The target is a putative endonuclease from Gammaproteobacteria: MQPEAPPVVEAVWYIYMVEQASGKLYTGITLDVARRFAEHQANNQRSAKALRGKGPLKLVFSQPAGNHRQALQLEYQVKKLPRYKKLALITGKTCISSLHIKEHSSKST

The starting binder is a nanobody of 115 residues: QLQLVESGGGLVQAGGSMRLSCAASRNIENFALGWHRQAPGKQRELVAKIVSRRTLYADSVKGRFTISRDNTKNTVYLQMNSLKVEDTAVYYCAAYDLLNGIVYWGQGTQVTVSS

The site spans target strands and neighbouring helices. In the binder's CDR2 loop, Ser52 and Arg53 bond with target Glu19, Val51 rests against Val60 and Ile90, and Arg54 and Leu56 lie along the stretch from Leu87 to Lys93. In CDR3, Leu98 and Leu99 cover a hydrophobic target patch around Leu59. Numbering is sequential along each chain and follows no antibody scheme. All structures and binding effects here are computed rather than measured, so they may be mistaken.

## Glutamate at 53

Is R53E a help, a hindrance or neither for binding? A hindrance, the prediction says. Binder Arg53 forms a salt bridge with target Glu19, whereas glutamate finds no lasting contact. Reversing the charge probably turns attraction into repulsion.

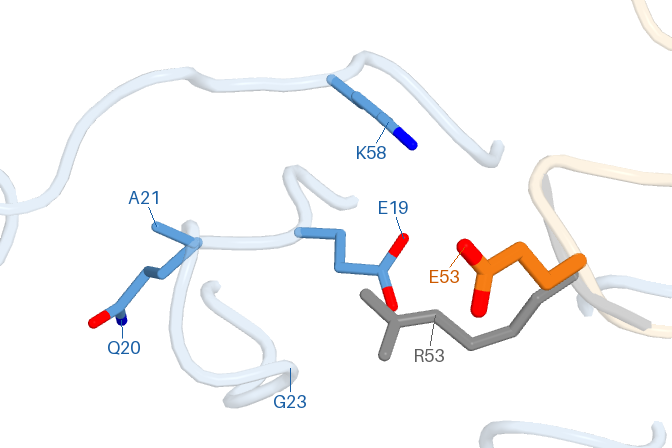
R53E is shown near target Glu19 and Lys58, with the old side chain gray, the new one orange and target residues blue. Throughout, dashed lines are the polar contacts of just the one model drawn; the text follows the consensus of the predictions, so the two can differ.

## Glycine at 54

What is the expected effect of R54G? It is expected to diminish binding greatly. Binder Arg54 leans on target Leu87, despite the like charge of nearby Arg83. With glycine, the binder cannot be placed reliably, perhaps because packing is lost and the loop becomes looser.

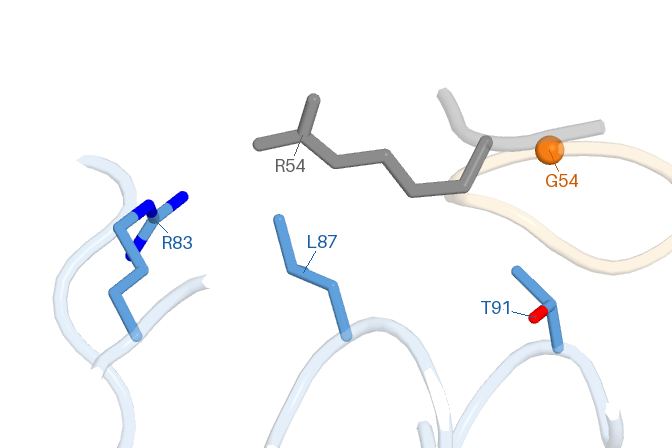
R54G is shown with target Arg83, Leu87 and Thr91.

## Serine at 55

What consequence does T55S have? Predicted binding becomes much weaker. Binder Thr55 only grazes target Thr91, yet removing its methyl group leaves the bound arrangement uncertain. The contacts do not explain so large a loss.

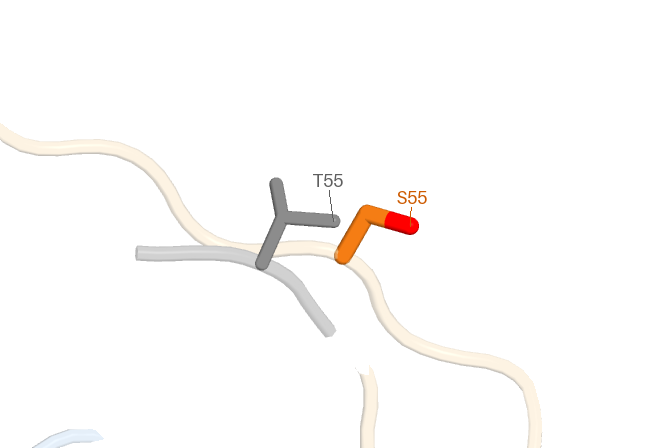
T55S is shown with no target residue close enough to draw.

## Isoleucine at 56

Is binding stronger or weaker with L56I? Much weaker, as modelled. Binder Leu56 lies against target Thr91, Gly92 and Lys93, and isoleucine loses Gly92. Elsewhere, binder Lys49 and Ser52 gain packing on target Thr91 and Lys58 respectively, while binder Lys62 nears the like-charged target Lys93. Branching closer to the backbone may shift the fit unfavorably.

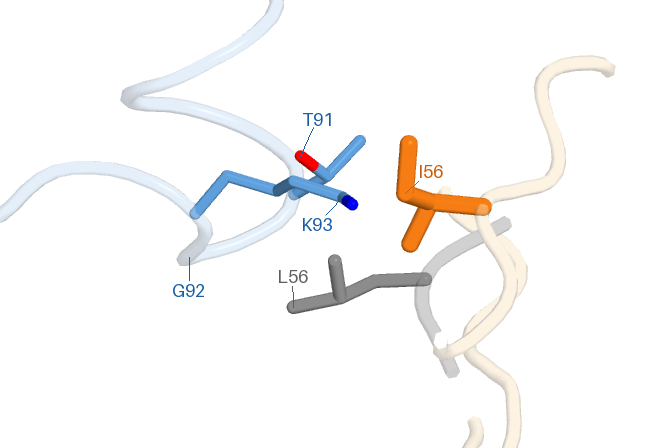
L56I is shown beside target Thr91, Gly92 and Lys93.

## Arginine at 52

How does S52R rate as a mutation? Very harmful, by prediction. Binder Ser52 makes a hydrogen bond to target Glu19, and the arginine variant yields no dependable model of the complex. Although its charge complements glutamate, arginine may be too bulky here.

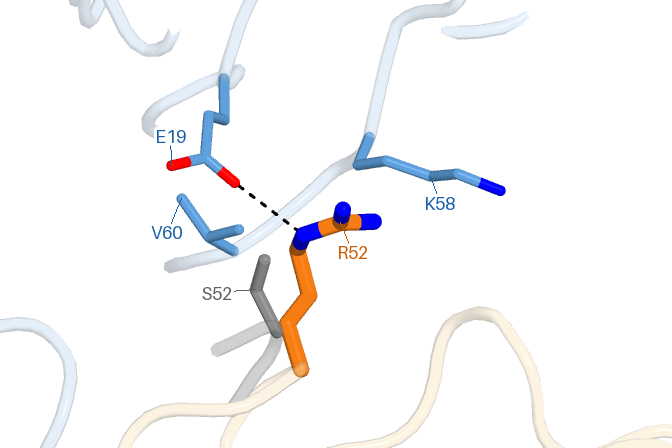
S52R is shown with target Glu19, Lys58 and Val60.

## Proline at 53

Where does R53P stand relative to the current lead, still the starting design? Far behind in predicted binding. Proline cannot replace binder Arg53's salt bridge to target Glu19, and no clear binding position emerges. Glutamate also loses that bridge at less cost, so proline may additionally distort the loop.

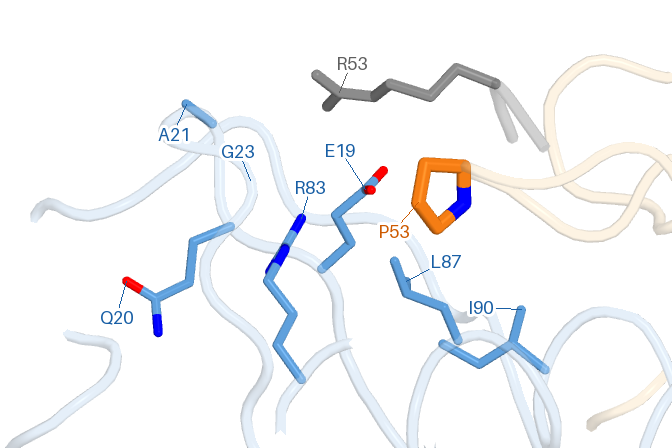
The R53P variant is laid onto the earlier design's pose, near target Glu19, Arg83 and Leu87.

## Arginine at 96

What is the verdict on Y96R: help, hindrance or neither? A large predicted help, and this variant becomes the current lead. Binder Tyr96 has no stable target contact, but arginine hydrogen-bonds to the backbone of target Ser62. Binder Leu98 also gains packing against target Phe61. Better anchoring of CDR3 plausibly outweighs a new approach between two positive charges, binder Arg53 and target Arg83.

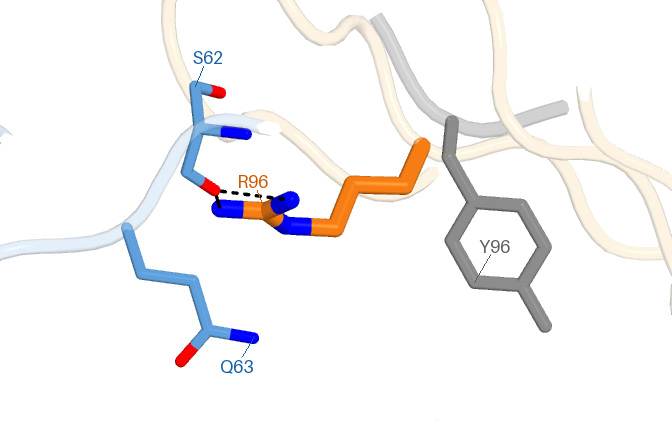
Y96R is shown beside target Ser62 and Gln63.

## Tyrosine at 54

What effect should be expected from R54Y? It is expected to enhance binding, and it joins Y96R in the current lead. Before this mutation, binder Arg54 has a salt bridge to target Glu19 and touches Leu87, but sits near positive Arg83. Tyrosine hydrogen-bonds to both charged residues and packs against Glu19 and Leu87. A neutral ring seems to suit this mixed surface by supplying contact without repulsion.

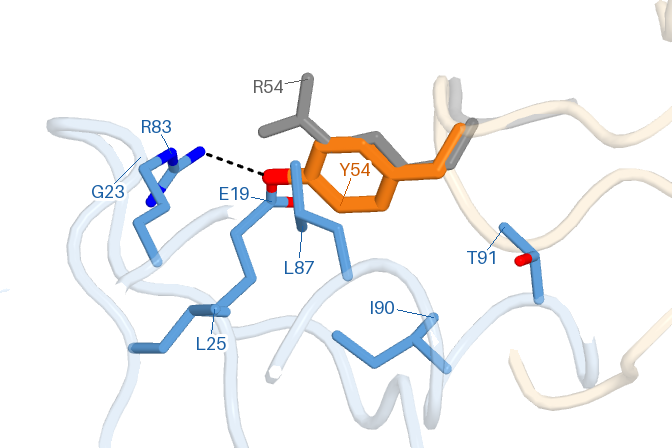
R54Y is shown among target Glu19, Arg83 and Leu87.

## Tyrosine at 55

What does T55Y do to binding? Essentially nothing in the prediction, so it is not kept. Like binder Thr55, tyrosine merely brushes target Thr91, and its extra bulk apparently goes unused.

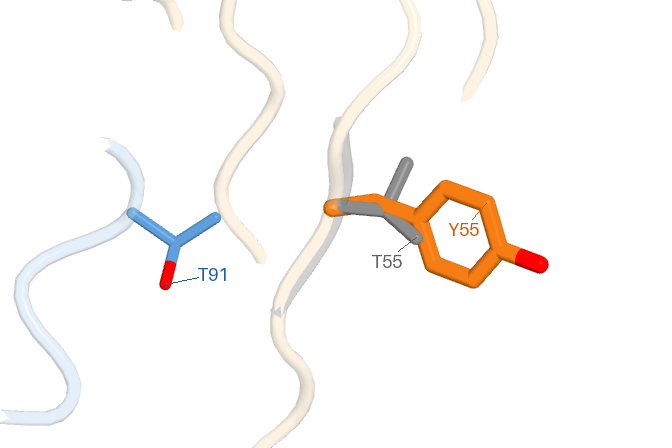
T55Y is shown near target Thr91.

## Asparagine at 97

Stronger or weaker: which describes binding with D97N? Neither, as it is computed to be about equal. Neither aspartate nor asparagine at this binder position holds a target contact, which may be why the charge matters little. Asp97 stays.

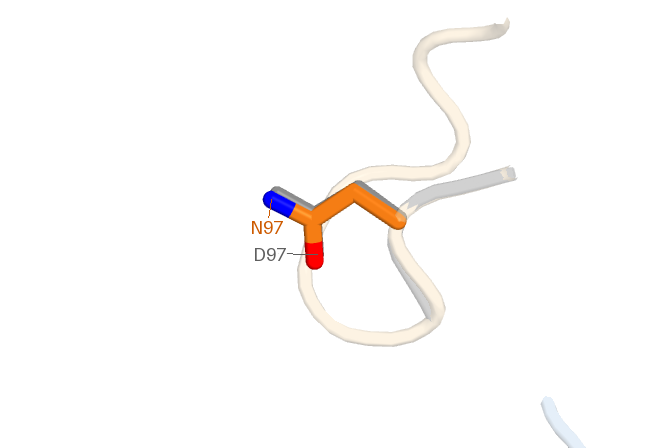
D97N is shown without target residues, as none is close enough.

## Proline at 54

How should Y54P be rated? Very harmful to predicted binding. Proline still touches target Leu87 but gives up binder Tyr54's hydrogen bonds to target Glu19 and Arg83, along with its packing on Glu19. The smaller surface and constrained backbone may both contribute.

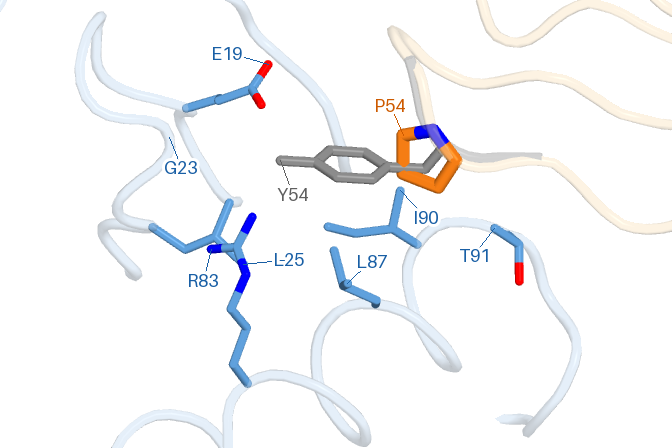
Y54P is shown with target Glu19, Arg83 and Leu87.

## Isoleucine at 98

Where does L98I stand against the current lead? Behind it in modelled binding. Like binder Leu98, isoleucine covers target Leu59, Val60 and Phe61, but both its backbone and binder Arg96 lose their hydrogen bonds to target Ser62. New contacts, from binder Lys49 to the backbone of target Thr91 and from binder Leu99 to target Val33, do not compensate. The altered branching may nudge CDR3 out of alignment with the strand.

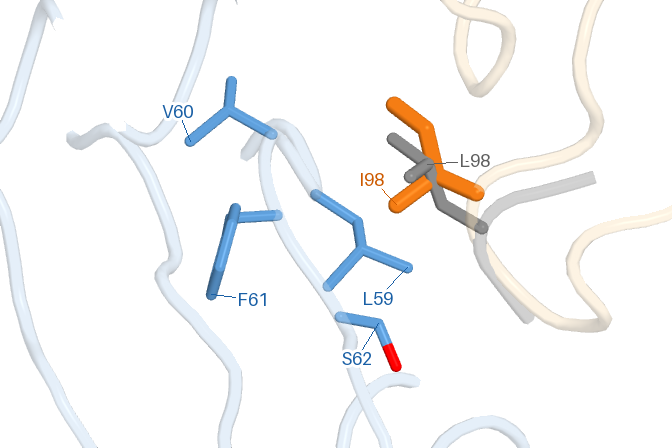
L98I is shown along target Leu59, Val60, Phe61 and Ser62.

## Arginine at 103

Does V103R help or hinder? Neither, really, according to the prediction. Binder position 103 makes no persistent target contact with either side chain, so the added charge seems to find no partner. Val103 stays.

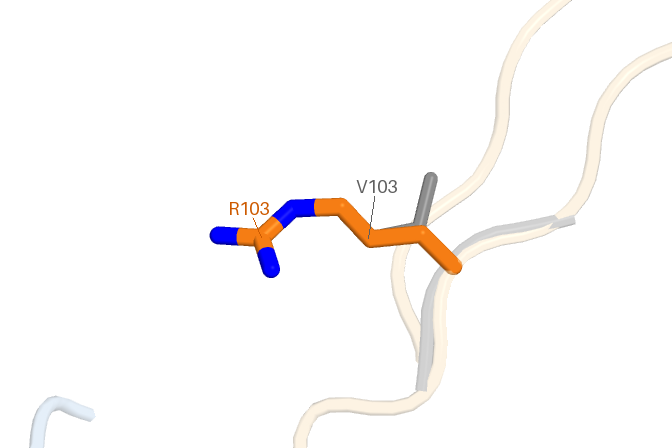
V103R is shown with no target residue within drawing range.

## Tryptophan at 54

What is Y54W expected to do? It is expected to leave binding about the same, so binder Tyr54 stays. Tryptophan loses the hydrogen bonds to target Glu19 and Arg83, but adds Val60 and Ile90 to the packing on Glu19 and Leu87. Binder Glu29 also meets target Lys58, and binder Asn30 packs against target Leu59 and bonds to its backbone. These gains may offset the lost bonds.

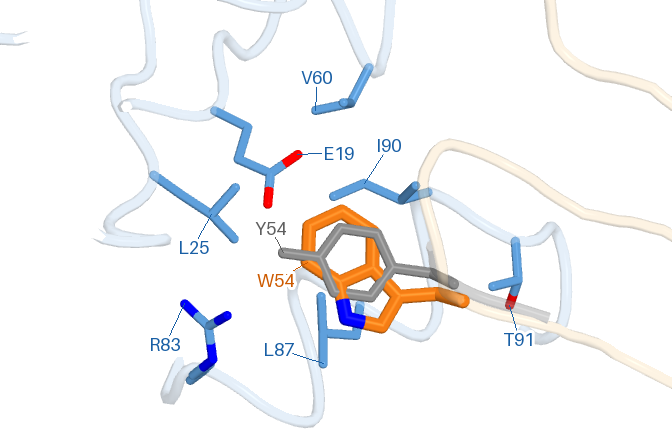
Y54W is shown among target Glu19, Val60, Arg83, Leu87 and Ile90.

## Histidine at 30

What follows from N30H? Computed binding is about unchanged, and the mutation is not carried forward. Binder Asn30, in CDR1, only skims target Phe37 and Leu59. Histidine settles against Phe37, a reasonable pairing of rings that brings no evident benefit.

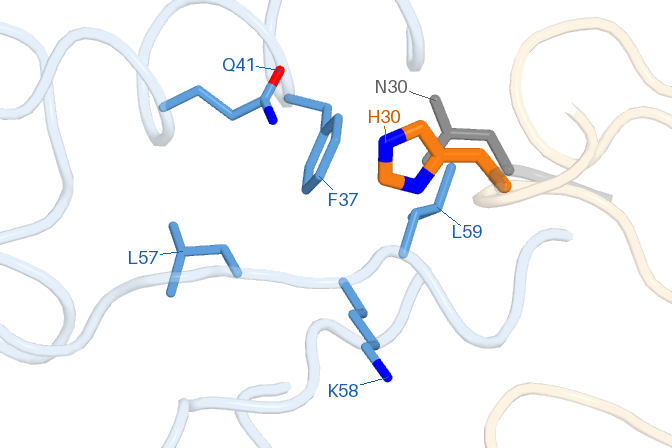
N30H is shown near target Phe37 and Leu59.

## Aspartate at 98

Does L98D make binding stronger or weaker? Weaker, in the model. Aspartate keeps binder Leu98's backbone hydrogen bond to target Ser62 and touches Leu59, Phe61 and Ser62, but loses Val60. Binder Glu29 gains contact with target Lys58, and binder Asn30 bonds to the backbone of target Leu59. Placing a charge on a hydrophobic patch probably costs more than these contacts return.

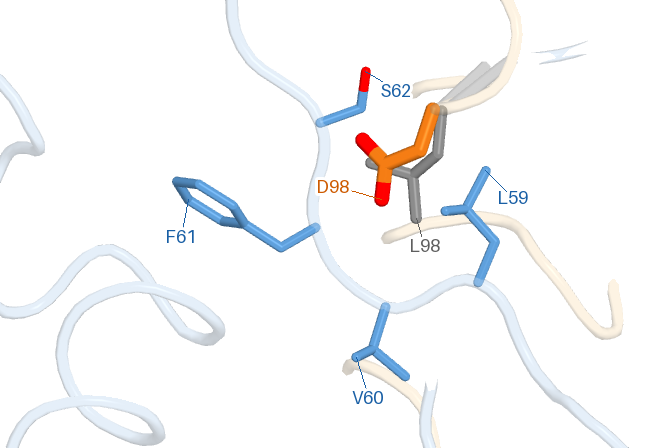
L98D is shown along target Leu59, Val60, Phe61 and Ser62.

## The resulting design

The best design overall carries Y96R and R54Y and is predicted to bind far better than the start, with a confidently modelled interface.

Its sequence is: QLQLVESGGGLVQAGGSMRLSCAASRNIENFALGWHRQAPGKQRELVAKIVSRYTLYADSVKGRFTISRDNTKNTVYLQMNSLKVEDTAVYYCAARDLLNGIVYWGQGTQVTVSS

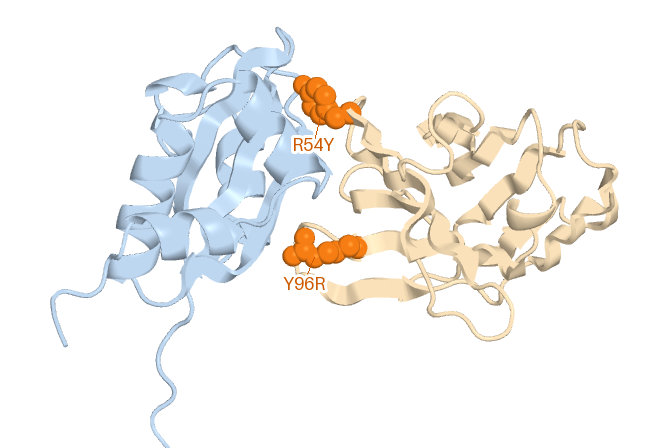
The whole final complex is shown with the target pale blue, the binder pale orange and the R54Y and Y96R side chains as orange spheres.

In CDR3, the predictions favor arginine at 96 to reach the backbone of target Ser62, and leucine at 98 to cover target Leu59 to Phe61 while its backbone also bonds to Ser62. Binder Leu99 and CDR2's Val51 add hydrophobic contact, though neither is varied here.

In CDR2, they favor a small serine at 52 and a positive arginine at 53 facing target Glu19. Position 54 does best with an aromatic side chain, tyrosine or tryptophan, against target Glu19 and Leu87, and position 56 with leucine beside target Thr91 and Lys93. Binder positions 30, 97 and 103 tolerate the mutations tried without gaining from them.

The predictions argue against proline at binder positions 53 or 54, glycine at 54, arginine at 52 and a negative charge at 53 or 98. They also disfavor some seemingly mild swaps: serine for threonine at 55, and isoleucine for leucine at 56 or 98.